# Fitting an antibody Fv to a bacterial ASCH domain

The chemical problem at this site is that charged and greasy side chains lie interspersed across strands and loops. A binder has to cover the nonpolar surface without burying a charge that has no partner. The target is a bacterial ASCH domain-containing protein, and the binder is an antibody Fv.

Target: MPQFNFKKQFAPAVESGKKRQTIRAKRKDGRNPHVGDTLYLFVGLRTKGCRRLGEAICKEVHQITIDYTGINVDGEWLLTVAKNELARADGFNDYYEMKDFFRKEHGLPFEGLLYKW

Starting Fv: VH: QVQLQESGPGLVKPSETLSLTCTVSGGSISGGNLYWGWIRQPPGKGLEWIGSINYSGSTKYNPSLKSRVTISVDTSKNQFSLKMNSMTAADTAVYYCARTLEYVKSYLSKTKSLLILYWGQGTLVTVSS VL: QSALTQPPSVSGAPGQRVAISCTGSSAYIGDGNDVHWYQQLPRTAPKLLIYGNKLRRSGVPDRFSGSQSGTSASLVITGLQPEDEADYFCQSTDSSSKIAVFGTGTKVTVL

Every structure here is a model, and every outcome is a prediction drawn from it, not a measurement. H: and L: mark the heavy and light chains, each numbered sequentially, and residues without a prefix belong to the target. Each round modifies the incumbent, the best design so far.

## CDR-H3 and its surroundings

Round 1 changes H:Val104 to Lys and H:Leu108 to Phe. The starting design has no reliable pose, so neither old residue has known partners. Against it, the variant wins by a wide margin on predicted affinity and becomes the incumbent. H:Lys104 lies against Glu60, and H:Phe108 rests on Val73, Glu76 and Leu78. Charge complementarity and a broader hydrophobic face could both help, and the round cannot separate them.

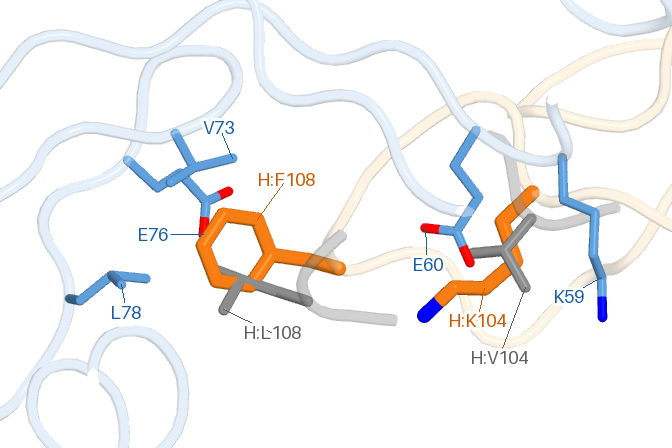
H:Val104 to Lys and H:Leu108 to Phe near Glu60, Val73, Glu76 and Leu78, with old side chains gray, new ones orange and target residues blue. Dashes in these pictures mark polar contacts in a single prediction; a bond that most other predictions lack is treated as absent in the text.

Round 2 changes H:Leu34 to Arg, H:Tyr103 to Phe and H:Tyr107 to Glu. H:Leu34 touches Ile57, and H:Tyr103 touches Val35 and Lys59. H:Tyr107 sits against His62, Val73, Leu86 and Leu114, its backbone hydrogen bonded to His62 and Asp74. After these changes, predicted affinity is much lower, and no dependable pose remains. A carboxylate in the largely nonpolar seat of H:Tyr107 is my main suspect.

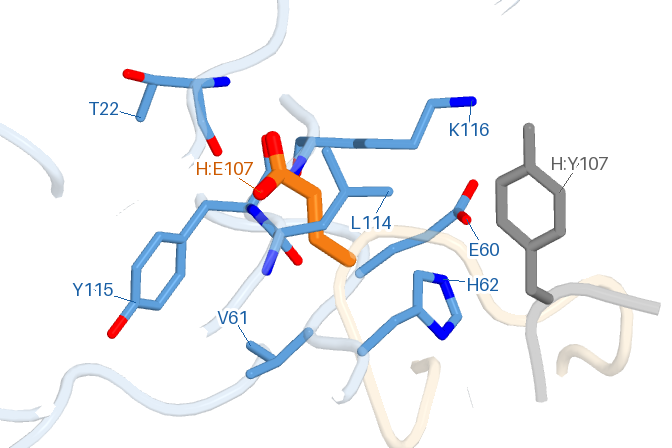
H:Tyr107 to Glu, laid onto the incumbent's pose, near Glu60, His62, Leu114 and Lys116.

Round 3 changes H:Tyr103 to Gln and H:Phe108 to Glu, replacing the rings on Val35 and Lys59 and on Val73, Glu76 and Leu78. Affinity is estimated to be far below the incumbent's. The model cannot place the Fv with confidence. Glutamate probably covers Val73 and Leu78 poorly and repels Glu76, though the glutamine may also cost something.

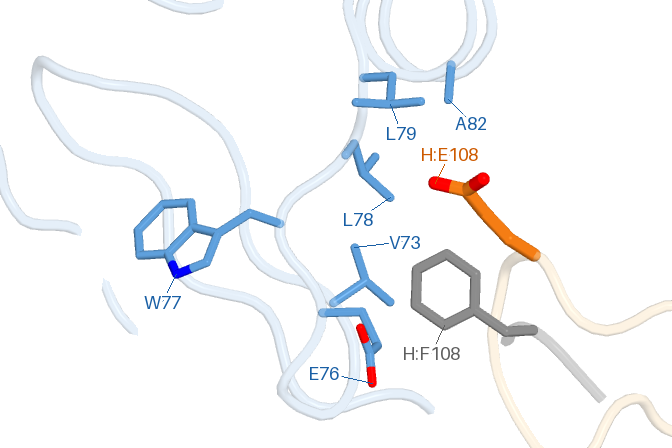
H:Phe108 to Glu, with Val73, Glu76 and Leu78.

Round 4 changes H:Tyr107 to Lys and H:Phe108 to Tyr, the neighbors that share Val73. Carrying both, the Fv is predicted to bind much worse, and its pose is again uncertain. Each change brings a polar group to a mostly greasy patch, so either could be responsible.

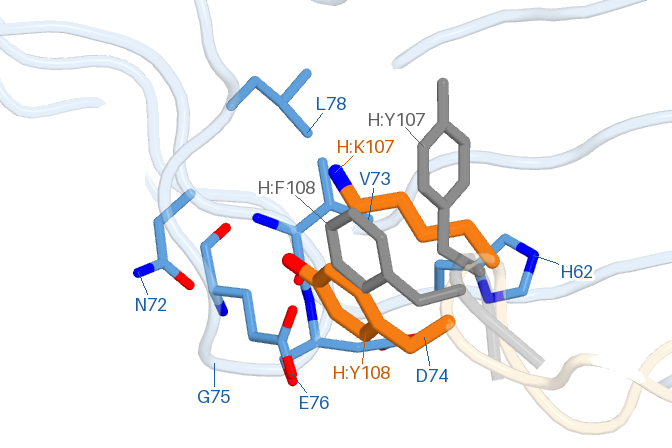
H:Tyr107 to Lys and H:Phe108 to Tyr, laid onto the incumbent's pose, near His62, Val73, Glu76 and Leu78.

Round 5 changes H:Lys104, which meets Glu60, to Asn, and H:Tyr107, between His62 and the nonpolar cluster, to Leu. Modeled binding is severely impaired, with no trustworthy pose. Hydrophobicity alone may not suffice at H:107, but the lost charge beside Glu60 is just as plausible a cause.

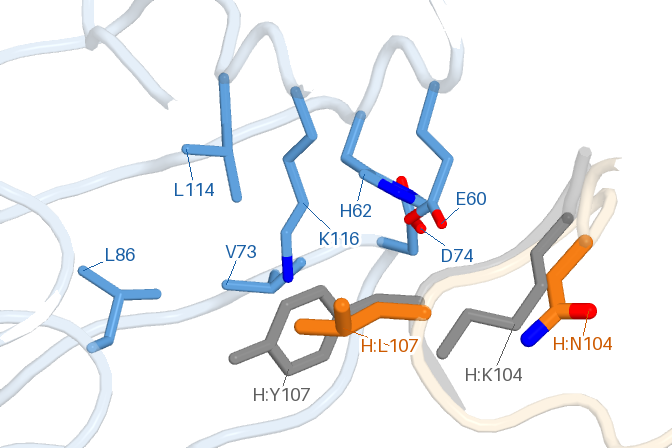
H:Lys104 to Asn and H:Tyr107 to Leu, with Glu60, His62, Val73, Leu86 and Leu114.

Round 6 changes H:Leu101, which lies on Ile57 and Lys59, to Met, and H:Tyr107, seated against His62 and Val73, to Phe. The variant roughly ties on predicted affinity, so the incumbent stays. H:Met101 touches Val35 and Lys59, while H:Phe107 keeps all the tyrosine's packing partners and backbone hydrogen bonds. The hydroxyl appears dispensable here.

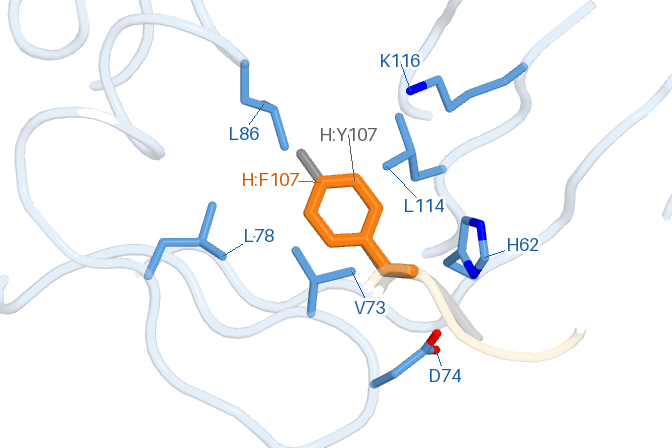
H:Tyr107 to Phe, with His62, Val73, Asp74, Leu86 and Leu114.

Round 7 changes H:Tyr107 to Phe and H:Phe108 to Leu, on either side of their common partner Val73. Afterward, computed affinity is far lower and the pose is unresolved. Since H:Phe107 was tolerated in round 6, suspicion falls on the loss of the ring at H:108.

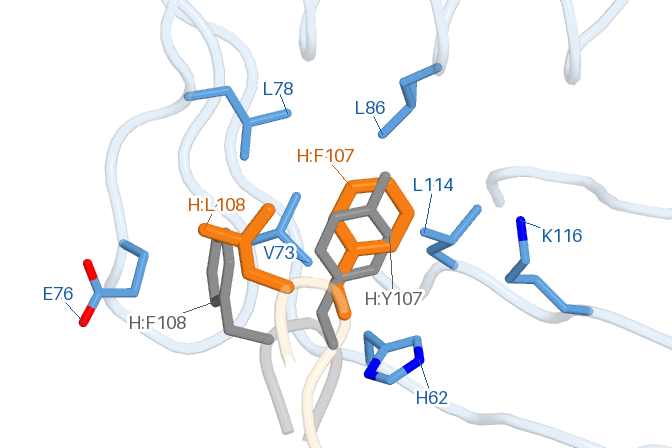
H:Tyr107 to Phe and H:Phe108 to Leu, with His62, Val73, Glu76, Leu78 and Leu114.

## CDR-H3 and the light chain near Val35

Round 8 changes H:Ser106 to Val, H:Phe108 to Ala and the framework residue L:Tyr51 to Asp. The serine grazes His62 and Asp74, the phenylalanine covers Val73, Glu76 and Leu78, and the tyrosine brushes His34, Val35 and Asp37. The estimated affinity falls well short of the incumbent's. H:Val106 remains peripheral, H:Ala108 hardly reaches Glu76, and L:Asp51 only skims Val35. Uncovering Val73 and Leu78 likely outweighs new contacts from H:Arg99 to Ile57 and L:Arg57 to the Val35 backbone.

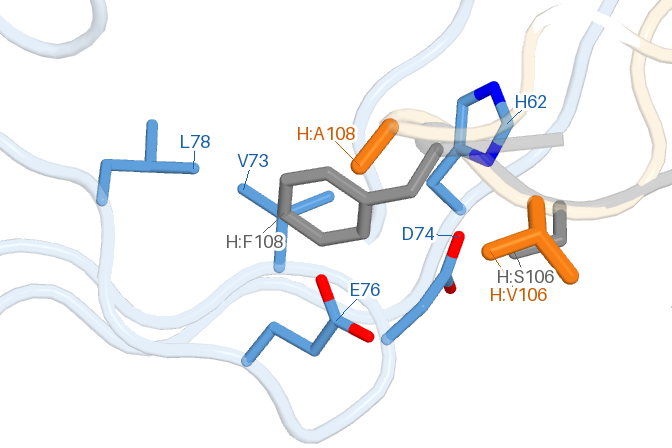
H:Ser106 to Val and H:Phe108 to Ala, with His62, Val73, Asp74, Glu76 and Leu78.

Round 9 changes H:Leu101 to His and H:Lys104 to Asn. The leucine contacts Ile57 and Lys59, and the lysine contacts Glu60. This Fv is expected to bind far worse, and it finds no convincing pose. Both variants with H:Asn104 fare badly, which suggests that the lysine matters, although neither isolates it.

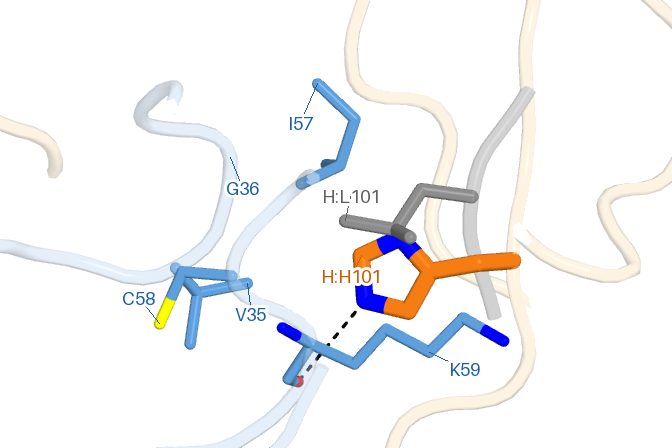
H:Leu101 to His, with Val35, Ile57 and Lys59.

Round 10 changes H:Phe108 to Leu over Val73, Glu76 and Leu78, and L:Tyr51 to His at the fringe of His34, Val35 and Asp37. Relative to the incumbent, predicted binding is impaired. H:Leu108 holds Glu76 and Leu78 but loses Val73, L:His51 stays marginal, and H:Arg99 picks up Ile57. Leucine seems too small to span the patch.

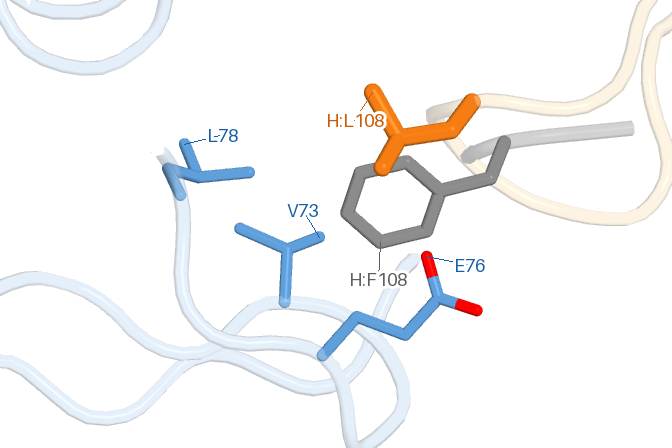
H:Phe108 to Leu, with Val73, Glu76 and Leu78.

## CDR-H1 and the Ile57 to Lys59 strand

Round 11 changes H:Leu34, on Ile57, to Arg, and H:Tyr103, on Val35 and Lys59, to Trp. The variant about ties on computed affinity and is not kept. H:Arg34 merely grazes Glu55, H:Trp103 retains Val35, and L:Ser58 gains a hydrogen bond to His34. Both positions seem to have some latitude, which makes H:Arg34 a less likely culprit in round 2.

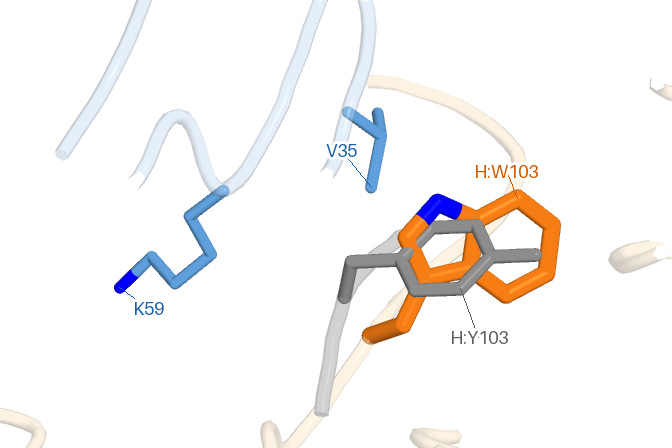
H:Tyr103 to Trp, with Val35 and Lys59.

Round 12 changes H:Gly32 and H:Asn33 to Asp. The glycine has no lasting contact, and the asparagine just reaches Lys59. After the pair of changes, predicted affinity is higher, and this becomes the incumbent. H:Asp33 forms a salt bridge with Lys59, while H:Asp32 brushes Ile57. Elsewhere, H:Leu101 gains Val35 and L:Ser58 hydrogen bonds to His34. The salt bridge is the natural explanation, though the aspartates arrive together.

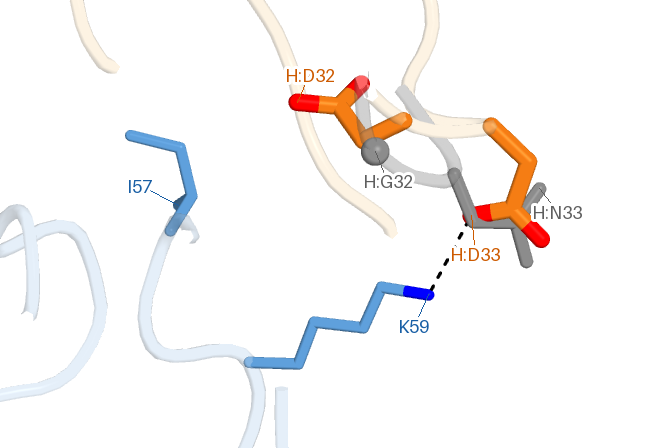
H:Gly32 to Asp and H:Asn33 to Asp, with Ile57 and Lys59.

## The Gly36 surface and the flanks of CDR-H3

Round 13 changes H:Leu117 to Val and L:Arg57 to Gln. The leucine rests on Gly36, which the arginine only skims. Affinity is estimated to be lower than the incumbent's. H:Val117 still covers Gly36, and L:Gln57 lightly touches His34, Val35 and Asp37. H:Leu34 loses contact with Lys59, but H:Asp32 pairs with Arg20 and H:Arg99 meets Ile57. These contacts do not clearly explain the decline.

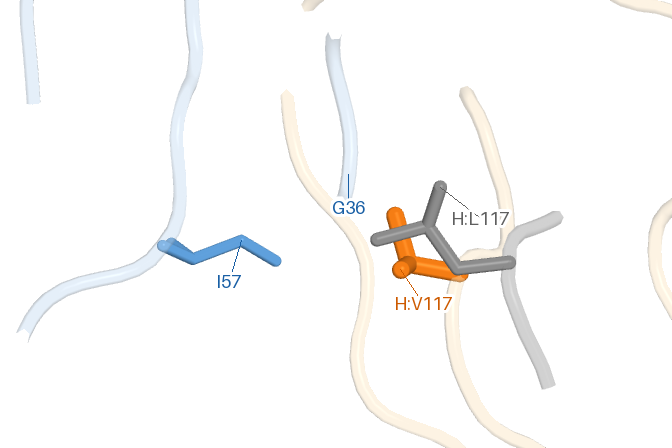
H:Leu117 to Val, with Gly36 and Ile57.

Round 14 changes H:Leu117 to Asn, L:Tyr51 to Asn and L:Ser58 to Ala. The first two cover Gly36 and Val35 respectively, and the serine hydrogen bonds to His34 and Asp37. Carrying all three, the Fv binds much worse in the model. H:Asn117 and L:Asn51 hydrogen bond to the backbones of Gly36 and Val35, and L:Ala58 has no stable partner. The new bonds probably cannot repay the lost packing and serine bonds, since amides also pay to shed water.

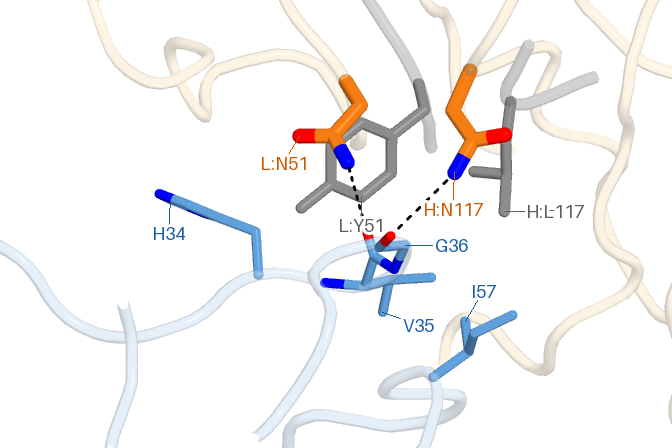
H:Leu117 to Asn and L:Tyr51 to Asn, with His34, Val35 and Gly36.

Round 15 changes H:Gly31 to Asn, H:Arg99 to Lys and H:Ser106 to Asn. The glycine has no steady partner, the arginine grazes Ile57, and the serine grazes His62 and Asp74. Predicted binding is improved, and all three changes are carried forward. H:Lys99 now packs against Ile57, while both asparagines stay as peripheral as their predecessors. H:Asp33 settles onto Lys59, and L:Tyr51 takes over from L:Ser58 in hydrogen bonding to His34. Closer packing may account for the gain, but no single change can claim it.

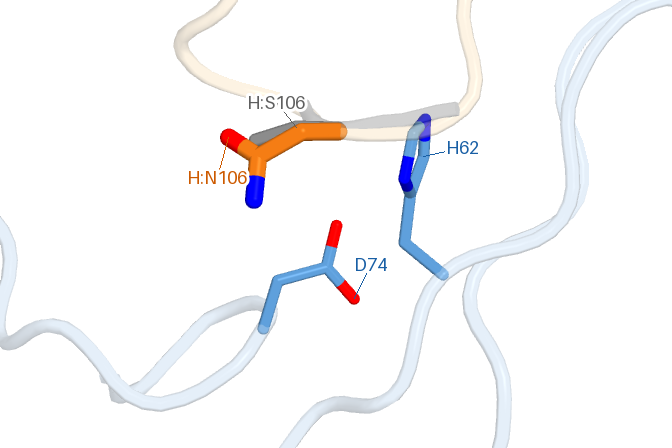
H:Ser106 to Asn, with His62 and Asp74.

Round 16 changes H:Asn106, at the edge of His62 and Asp74, back to Ser, and H:Leu117, on Gly36, to Asn. The variant loses heavily on predicted affinity. H:Ser106 makes the same light contacts, and H:Asn117 both touches Gly36 and hydrogen bonds to its backbone. H:Asp33 pairs with Arg20, but H:Leu101 leaves Val35 and H:Lys104 leaves Glu60. Serine served in earlier incumbents, so I suspect H:Asn117 of disturbing the loop's seating.

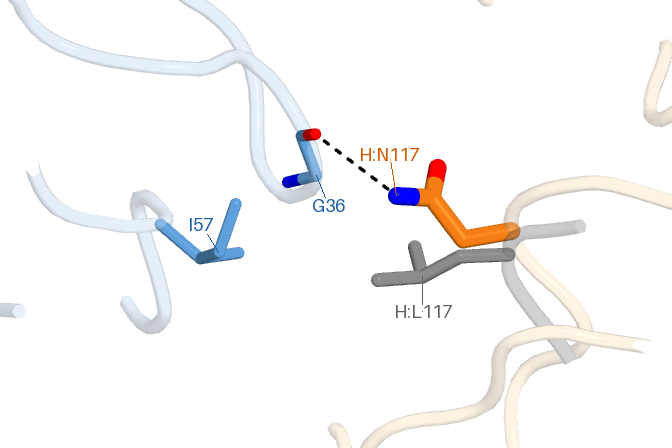
H:Leu117 to Asn, with Gly36 and Ile57.

## What this target wants

The best design comes from round 15, with a confidently modeled interface and a predicted affinity far above that of the start.

Final Fv: VH: QVQLQESGPGLVKPSETLSLTCTVSGGSISNDDLYWGWIRQPPGKGLEWIGSINYSGSTKYNPSLKSRVTISVDTSKNQFSLKMNSMTAADTAVYYCAKTLEYKKNYFSKTKSLLILYWGQGTLVTVSS VL: QSALTQPPSVSGAPGQRVAISCTGSSAYIGDGNDVHWYQQLPRTAPKLLIYGNKLRRSGVPDRFSGSQSGTSASLVITGLQPEDEADYFCQSTDSSSKIAVFGTGTKVTVL

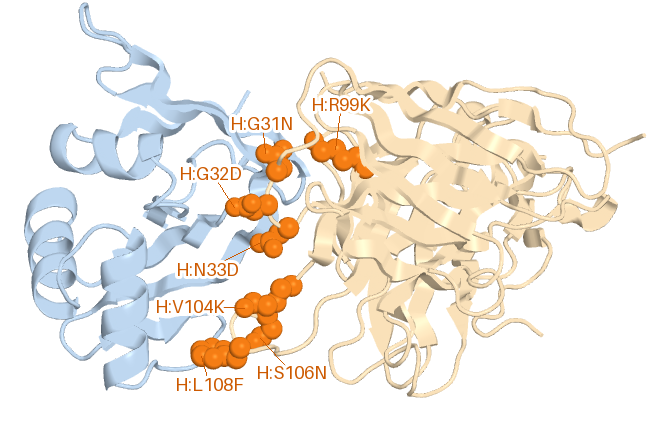
The final complex, with the target pale blue, the binder pale orange and side chains that differ from the start as orange spheres.

The predictions favor adjacent aromatic rings in CDR-H3: Tyr or Phe at H:107 against His62, Val73 and Leu114, and Phe at H:108 across Val73, Glu76 and Leu78. Backbone hydrogen bonds to His62 and Asp74 anchor this stretch. Around it they favor complementary charges, with H:Lys104 beside Glu60 and, in the final model, salt bridges from H:Asp32 to Arg20 and H:Asp33 to Lys59.

Nonpolar cover completes the modeled interface: H:Leu117 on Gly36, H:Leu101 and an aromatic H:103 on Val35, and H:Leu34 and H:Lys99 on Ile57. L:Tyr51 and L:Ser58 add hydrogen bonds along His34 to Asp37. With the caveat that changes were always tested in combination, the predictions argue against charge at H:107 or H:108, shrinking either ring, removing the lysine at H:104, and trading H:Leu117 for a smaller or polar residue, even one that gains a hydrogen bond.